The target is a 4'-phosphopantetheinyl transferase domain-containing protein from Cyanobacteriota.

Target sequence: MDAVWSWWSIPSTQRRVLVAHITQPPTRADQRALSDSLTCRMFADAGQMVTADDIGRTIYGKPQLRNSPLHHSISNTGSLSIGVVGPDPIGIDVEVLDRPLRLASELLKRRMFASAAEATDCLEHWTLIQAWTAKEAVLKAAGLGLGGGLANVTIAPDGAAAWLHGSRYSLYLWTQEGFSVAVAEGIRG

Starting nanobody, numbered sequentially along the chain: QVQLQESGGGLVMTGGSLRLSCAVSGRTSNIAITAWFRQAPGKEREFVSGMNWNTGKTYSADSVKDRFTISRDKTKNTVYLQMNSLKPEDTAVYYCAATQFVYALKLLKSEYLQYWGQGTQVTVSS

This is the structural model for those sequences.
Amino acid sequence: MDAVWSWWSIPSTQRRVLVAHITQPPTRADQRALSDSLTCRMFADAGQMVTADDIGRTIYGKPQLRNSPLHHSISNTGSLSIGVVGPDPIGIDVEVLDRPLRLASELLKRRMFASAAEATDCLEHWTLIQAWTAKEAVLKAAGLGLGGGLANVTIAPDGAAAWLHGSRYSLYLWTQEGFSVAVAEGIRG
Amino acid sequence: QVQLQESGGGLVMTGGSLRLSCAVSGRTSNIAITAWFRQAPGKEREFVSGMNWNTGKTYSADSVKDRFTISRDKTKNTVYLQMNSLKPEDTAVYYCAATQFVYALKLLKSEYLQYWGQGTQVTVSS
């Protein structure tokens, strides 16, 4: 599997996300190997040598590194795999900005928002994909895979924070290379 | 990198009109927001008008609302500021700016913009 490695700076921060551009759709085995390689590379950048044998999974299937105080998150979409590491609970999500929606927009809005009023306020500032990206990053930071529910996440009016079940997350939501990218970081460790 | 180059400034009479252009080049697929700011002598740079490239929504400061309109030509990668009913207090250097962040336009501050043009002078005479 051919990958081109690069780094994207999180705008206005010192933090970077590791990016793998791939030229072929990965098999499931290839995706697992790519995710492991991404993890090893970004932890090496953070000063910790990690092997594939060090990587476990939570009961929700999220990758979790044994014996490290650092947190990480990985996201994949089509031709891109992206990852981030940090000292606090962290989540990353990446989506193609112009991605066709698999569900009708109204059904997706009902899954994403607790009310029509929230949807209206949110979509005044962000596209549906951007709101999705932000909310997914928050759920990942909280470690809530299958049980999370996008409607439980509220994005602050300025787009720099979000809430889930009373907990605040810093939110970085930006565009890069035709992708919507979000990183969310908890402040309760 | 993103590069921004303003043009179209100049001298205009009170009540006149002027259209500023901002040519946007480089990694334009990274841009989420473009905005116009202005700075008069001895004053701080202030927000004038902004556009979210992903939603198409726009927002203008109250002082220029209904007189200034921001727009974009996607095929030319050019952002415009149409300024009508100009007043002497509109005299300033006008800057085009851009960012990758998807901030709410009405909360946009100059500190949030990553890329800046060199500016173009607009002078409104009596």

Every structure and binding outcome here is a computed prediction, not a measurement.

Q: The binder's Asn30, in CDR1, hydrogen-bonds to the target's Glu177 backbone, rests against Gln176 and bonds to Thr175 through its own backbone. What does p.Asn30Gln do?

A: Computed binding goes down sharply. Gln30 keeps the other contacts but loses the bond to Glu177, probably because the extra methylene carries its amide out of position.

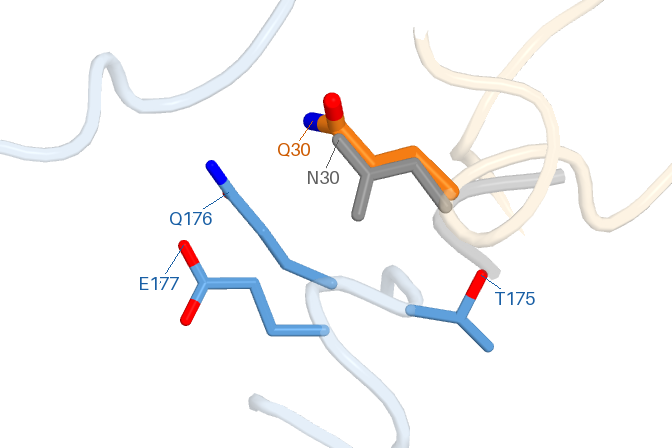
The p.Asn30Gln site, with the old side chain in gray, the new one in orange, and target Thr175, Gln176 and Glu177 in blue. Each close-up shows one of several predicted models, with close polar atoms joined by dashes; a bond that most other predictions lack is treated as absent in the text.

Q: In CDR3, Val102 nestles among target Trp126, Gln130, Leu173 and Trp174, and its backbone hydrogen-bonds to Trp126 and Leu173. How does p.Val102Leu fare?

A: It ranks far lower than the incumbent, the best design so far. No reliable complex emerges, so we can only infer that leucine's longer, differently branched shape fits poorly.

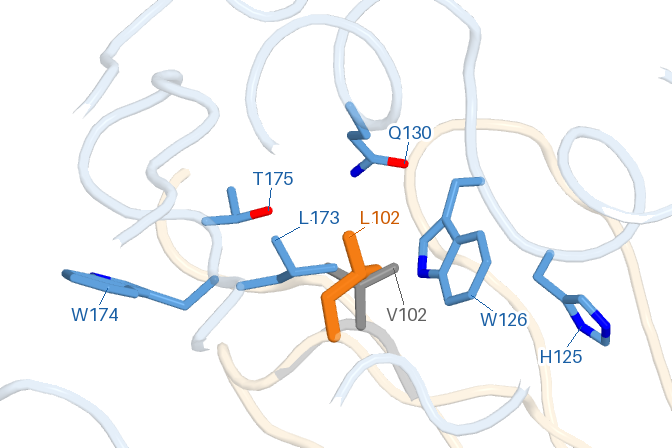
Mutation p.Val102Leu among target Trp126, Gln130, Leu173 and Trp174.

Q: Ile31 in CDR1 only grazes target Thr175. What happens with p.Ile31His?

A: Predicted affinity is much lower, and the binder's placement becomes uncertain. So faint a contact does not explain this, though isoleucine may help shape the loop.

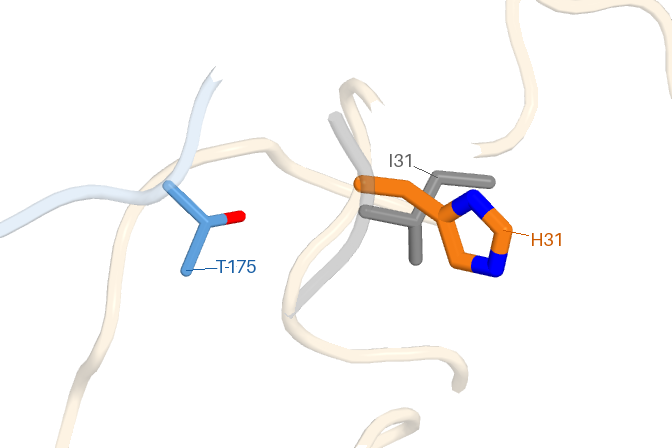
Mutation p.Ile31His beside target Thr175.

Q: CDR2's Asn54 touches and hydrogen-bonds to target Gln130. What comes of p.Asn54Gln?

A: Computed binding is essentially unchanged, and the incumbent stays. Gln54 keeps both interactions and also reaches target Leu97, suggesting room for a longer amide.

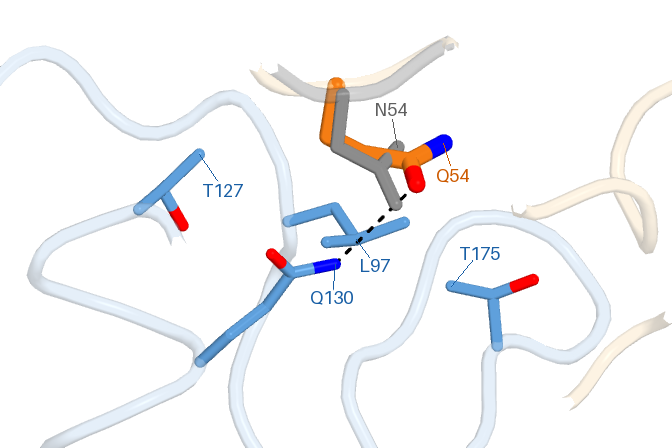
Mutation p.Asn54Gln near target Leu97 and Gln130.

Q: What about pairing p.Ser29Phe, where CDR1 meets target Glu177, with p.Asn54Tyr, which replaces the partner of target Gln130?

A: This candidate ranks lower. Phe29 still touches Glu177, while Tyr54 trades Gln130 for target Leu97 and Thr175. Binder Gln100 also loses its bond to target Gln176, and binder Val102 its contact with target Trp174. The missing hydrogen bonds may matter, but neither mutation is tested alone.

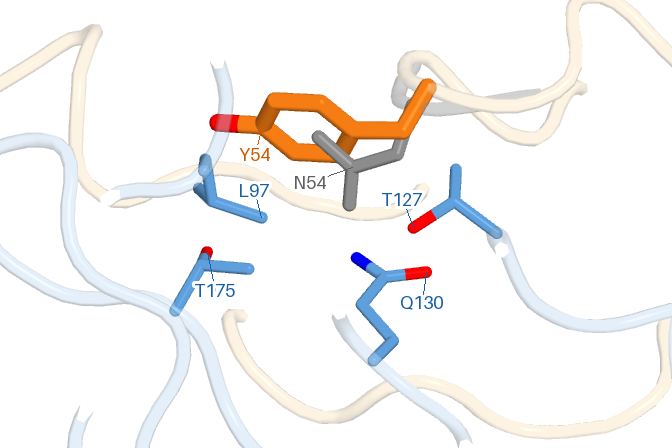
Mutation p.Asn54Tyr with target Leu97, Gln130 and Thr175.

Q: Ala104 in CDR3 sits against target His125. How does p.Ala104Leu compare?

A: Predicted affinity is far lower. Leu104 still touches His125, so the contacts offer no clear explanation, although the added bulk could strain the loop.

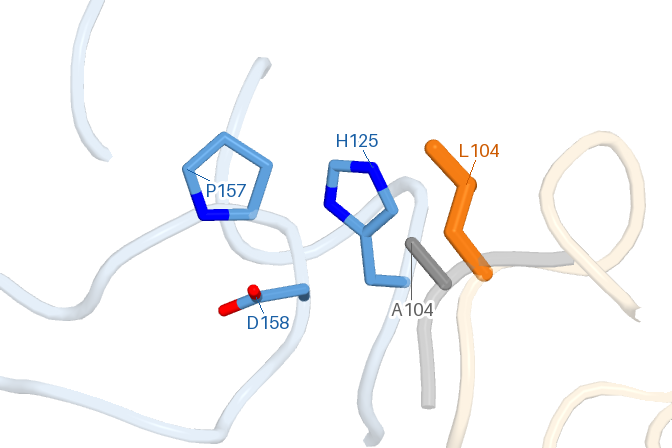
Mutation p.Ala104Leu near target His125, Pro157 and Asp158.

Q: Binder Val102 lies by the target's Trp126 and Trp174, and Leu107, also in CDR3, leans on target Pro157 and Asp158. What do p.Val102Ile and p.Leu107Tyr do together?

A: The candidate ranks about level and is not kept. Ile102 retains valine's contacts except Gln130, and Tyr107 retains leucine's. New contacts form with target Glu124, Asp158 and Ala160, while binder Asn30 and Asn52 lose hydrogen bonds, so gains and losses may cancel.

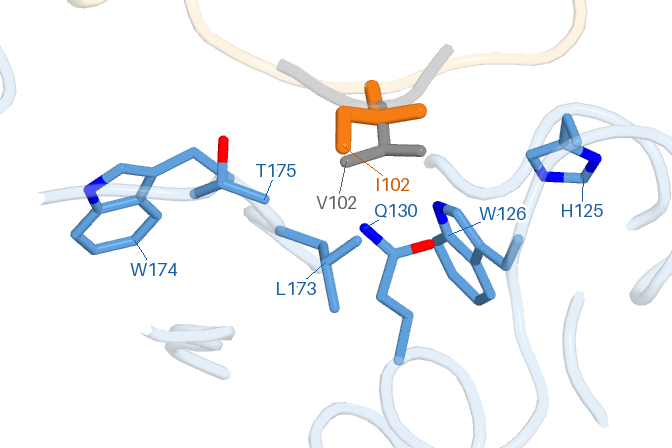
Mutation p.Val102Ile amid target Trp126, Gln130, Leu173 and Trp174.

Q: What if p.Val102Met puts a flexible, unbranched side chain against the same target tryptophans?

A: Computed binding goes down. Met102 keeps the backbone bonds but loses target Trp174, and new CDR3 contacts with target Asp158 and Ala160 do not compensate. The site seems to prefer branching close to the backbone, as in valine and isoleucine.

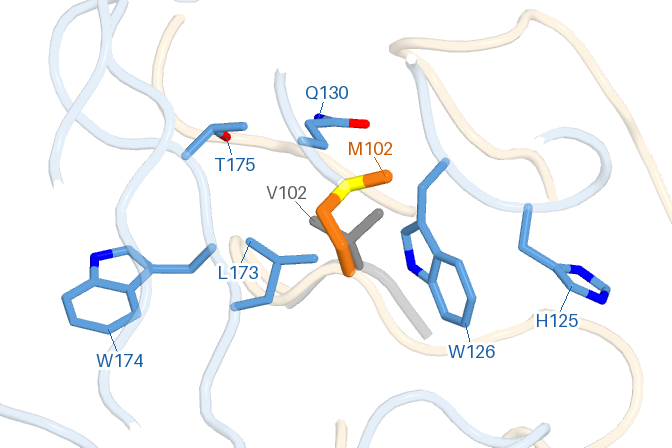
Mutation p.Val102Met with target Trp126, Leu173 and Trp174.

Q: Another candidate combines p.Val102Tyr, at that same site, with p.Gln114Met, where CDR3 brushes target Pro11. Where does it rank?

A: Far lower, with no dependable bound structure. The tyrosine ring may be too large, though this pair alone cannot separate the two effects.

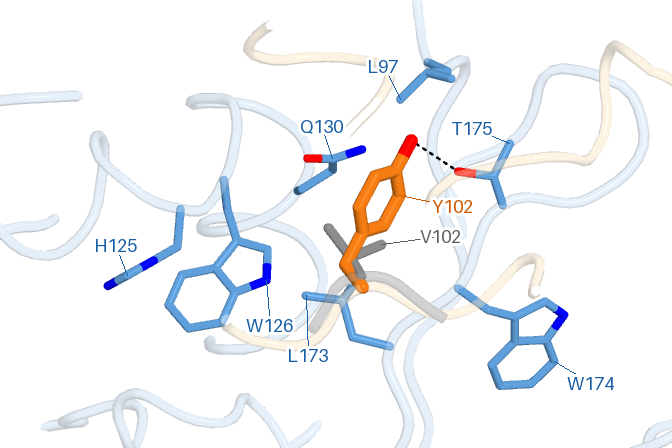
Mutation p.Val102Tyr among target Leu97, Trp126, Leu173 and Trp174.

Q: CDR3's Gln100 lies against target Trp174 and hydrogen-bonds to Thr175 and Gln176. What follows from p.Gln100His together with nearby p.Val102Leu?

A: Predicted affinity is much lower, and the binder finds no convincing placement. Leu102 does this by itself, so we learn little about histidine.

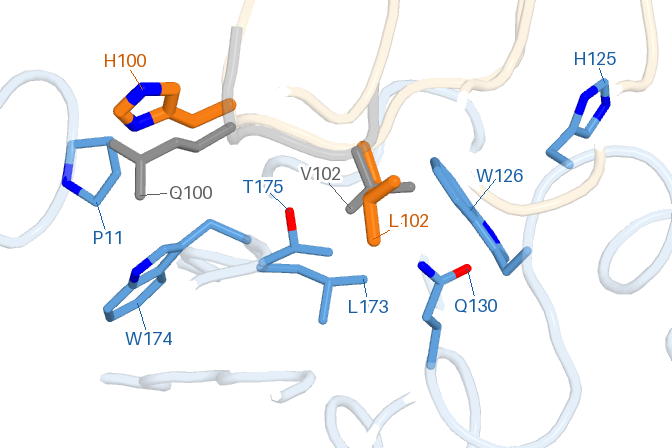
Mutations p.Gln100His and p.Val102Leu with target Trp126, Trp174, Thr175 and Gln176.

Q: How does p.Val102Tyr behave alone, replacing the valine beside target Trp126 and Trp174?

A: Computed binding goes down steeply, again without a trustworthy complex. Tyrosine is enough to cause the drop, consistent with a site that needs a compact side chain.

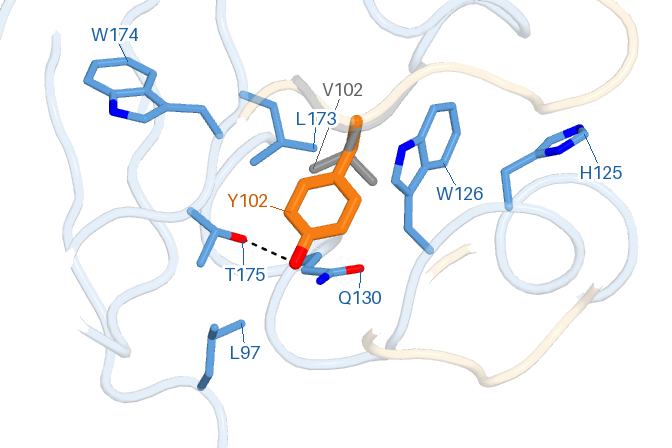
The single mutation p.Val102Tyr near target Trp126, Gln130 and Trp174.

Q: Thr55 in CDR2 contacts target Trp126. What is the effect of p.Thr55Val, which swaps a hydroxyl for a methyl?

A: The candidate ranks higher and becomes the incumbent. Val55 touches target His125 and Thr127 as well as Trp126. A nonpolar side chain of similar size probably settles better against this partly aromatic surface.

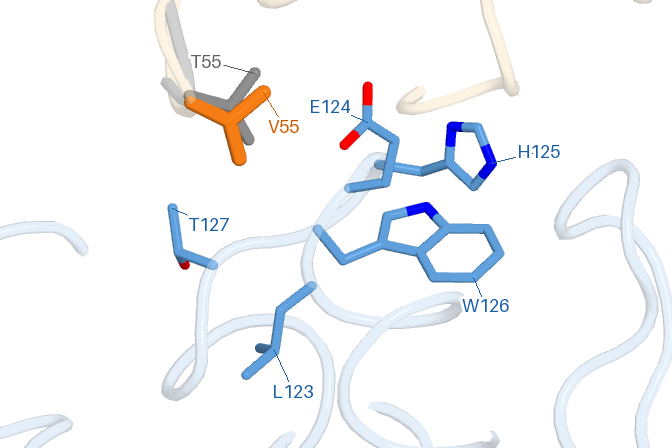
Mutation p.Thr55Val beside target His125, Trp126 and Thr127.

Q: With Val55 in place, binder Asn30 still engages target Thr175, Gln176 and Glu177. What does p.Asn30Gln do in this setting?

A: Predicted affinity is lower. The bond to the Glu177 backbone disappears again, supporting the idea that the amide's reach matters.

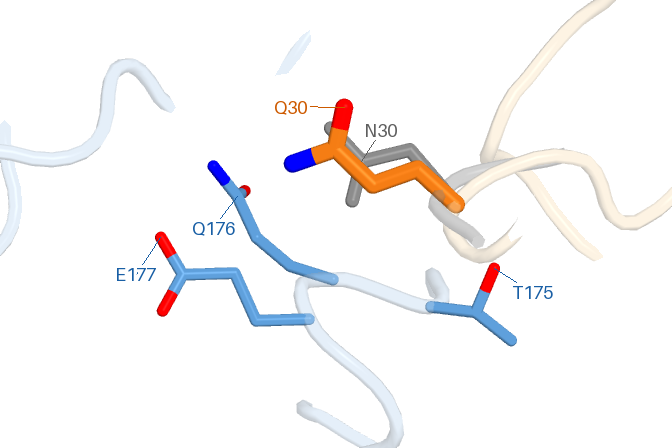
Mutation p.Asn30Gln alongside target Thr175, Gln176 and Glu177.

Q: Binder Leu107 rests on target Pro157 and Asp158. How does p.Leu107Lys fare?

A: Computed binding goes up, and Lys107 joins Val55 in the incumbent. Both contacts persist, and binder Tyr112 gains a hydrogen bond to Asp158. A positive charge plausibly suits this acidic neighbor, although no salt bridge is modeled.

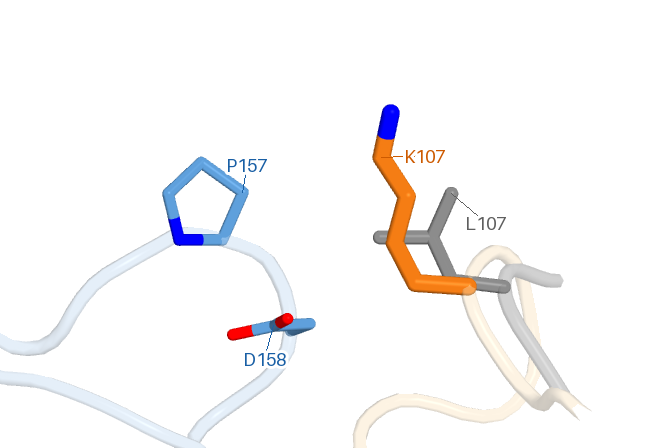
Mutation p.Leu107Lys next to target Pro157 and Asp158.

Q: The incumbent's Asn30 hydrogen-bonds to target Thr175 and Glu177. What happens with the similarly shaped but nonpolar side chain of p.Asn30Leu?

A: The candidate ranks far lower. Leu30 touches target Gln176 but makes neither bond, and binder Gln100 loses its bonds to Thr175 and Gln176. Despite added contacts elsewhere in CDR3, removing the amide appears to unsettle a network shared by the two loops.

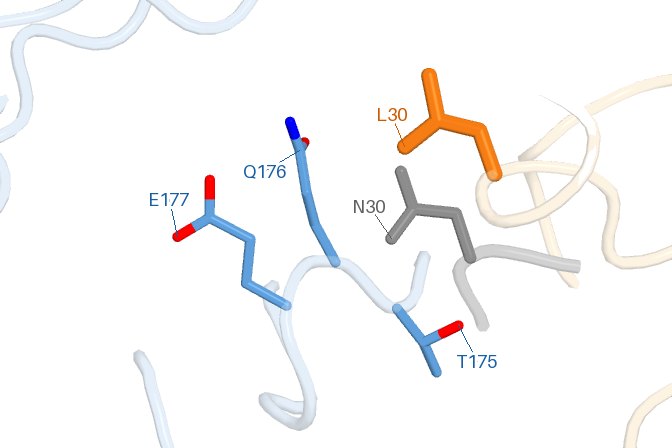
Mutation p.Asn30Leu with target Thr175, Gln176 and Glu177.

Q: Binder Ile31 makes only glancing contact with target Thr175. What does p.Ile31Met change?

A: Predicted affinity is lower. Met31 touches Thr175 just as lightly, leaving the drop unexplained. As with histidine, an effect on loop shape is possible.

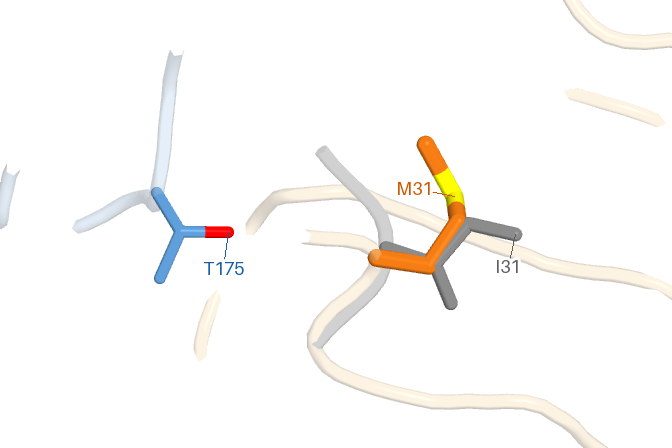
Mutation p.Ile31Met near target Thr175.

Q: In the incumbent's CDR3, Phe101 contacts target Pro11, Tyr172 and Trp174, while Tyr103 meets target Ala160. What about p.Phe101Leu with p.Tyr103Arg?

A: The pair ranks higher, and both mutations carry forward. Arg103 touches target Gly159 and Ala160 and hydrogen-bonds to the Gly159 backbone. Leu101 keeps only Pro11, which binder Gln100 now also touches. Binder Val102 loses its bond to target Trp126, and Lys107 its contact with target Pro157. Arginine's new bond may outweigh these losses, but neither mutation can be credited separately.

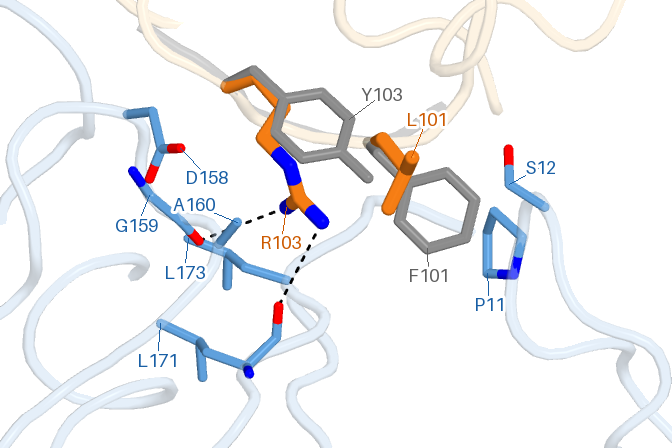
Mutations p.Phe101Leu and p.Tyr103Arg with target Pro11, Gly159 and Ala160.

Q: Arg27 in CDR1 forms a salt bridge with target Glu177, and binder Arg103 engages target Gly159 and Ala160. How do p.Arg27Asn and p.Arg103Val fare together?

A: Computed binding goes down. Asn27 has no stable target contact, and Val103 only skims target Trp126 and Asp158, although binder Val102 and Lys107 regain their lost interactions. Losing either arginine's polar contact, or both, could explain the decline.

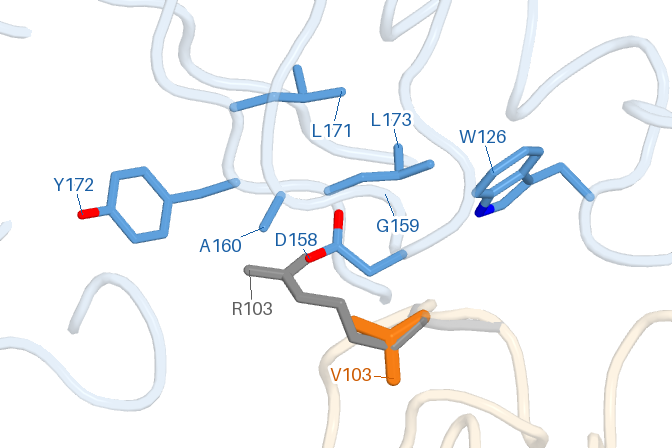
Mutation p.Arg103Val near target Trp126, Asp158, Gly159 and Ala160.

The best design overall carries p.Thr55Val, p.Phe101Leu, p.Tyr103Arg and p.Leu107Lys. It ranks far higher than the starting nanobody, and its interface is predicted with confidence.

Final sequence: QVQLQESGGGLVMTGGSLRLSCAVSGRTSNIAITAWFRQAPGKEREFVSGMNWNVGKTYSADSVKDRFTISRDKTKNTVYLQMNSLKPEDTAVYYCAATQLVRALKKLKSEYLQYWGQGTQVTVSS

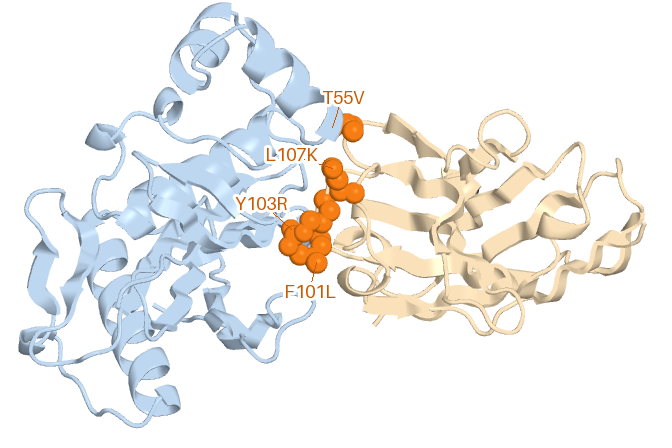
The whole final complex, with the target in pale blue, the binder in pale orange and the mutated side chains as orange spheres.

What does this target want from a binder? The predictions favor a CDR3 that pairs backbone to backbone with the target's strand at Leu173 and Thr175, using binder Gln100 and a compact, beta-branched residue at 102. In CDR1, they favor the short amide of Asn30 for reaching the target's Glu177 backbone, with Ile31 retained and Arg27 supplying a salt bridge.

In CDR2, nonpolar Val55 is preferred against target His125 through Thr127, and either amide at binder position 54 serves target Gln130. Near the target's loop from Pro157 to Ala160, predicted affinity is higher with positive side chains on the binder: Lys107, and Arg103 when paired with Leu101.

The binder changes that the predictions disfavor are leucine, methionine or tyrosine at 102, leucine at 104, a longer or nonpolar residue at 30, histidine or methionine at 31, aromatics at 29 and 54 together, and removing the arginines at both 27 and 103.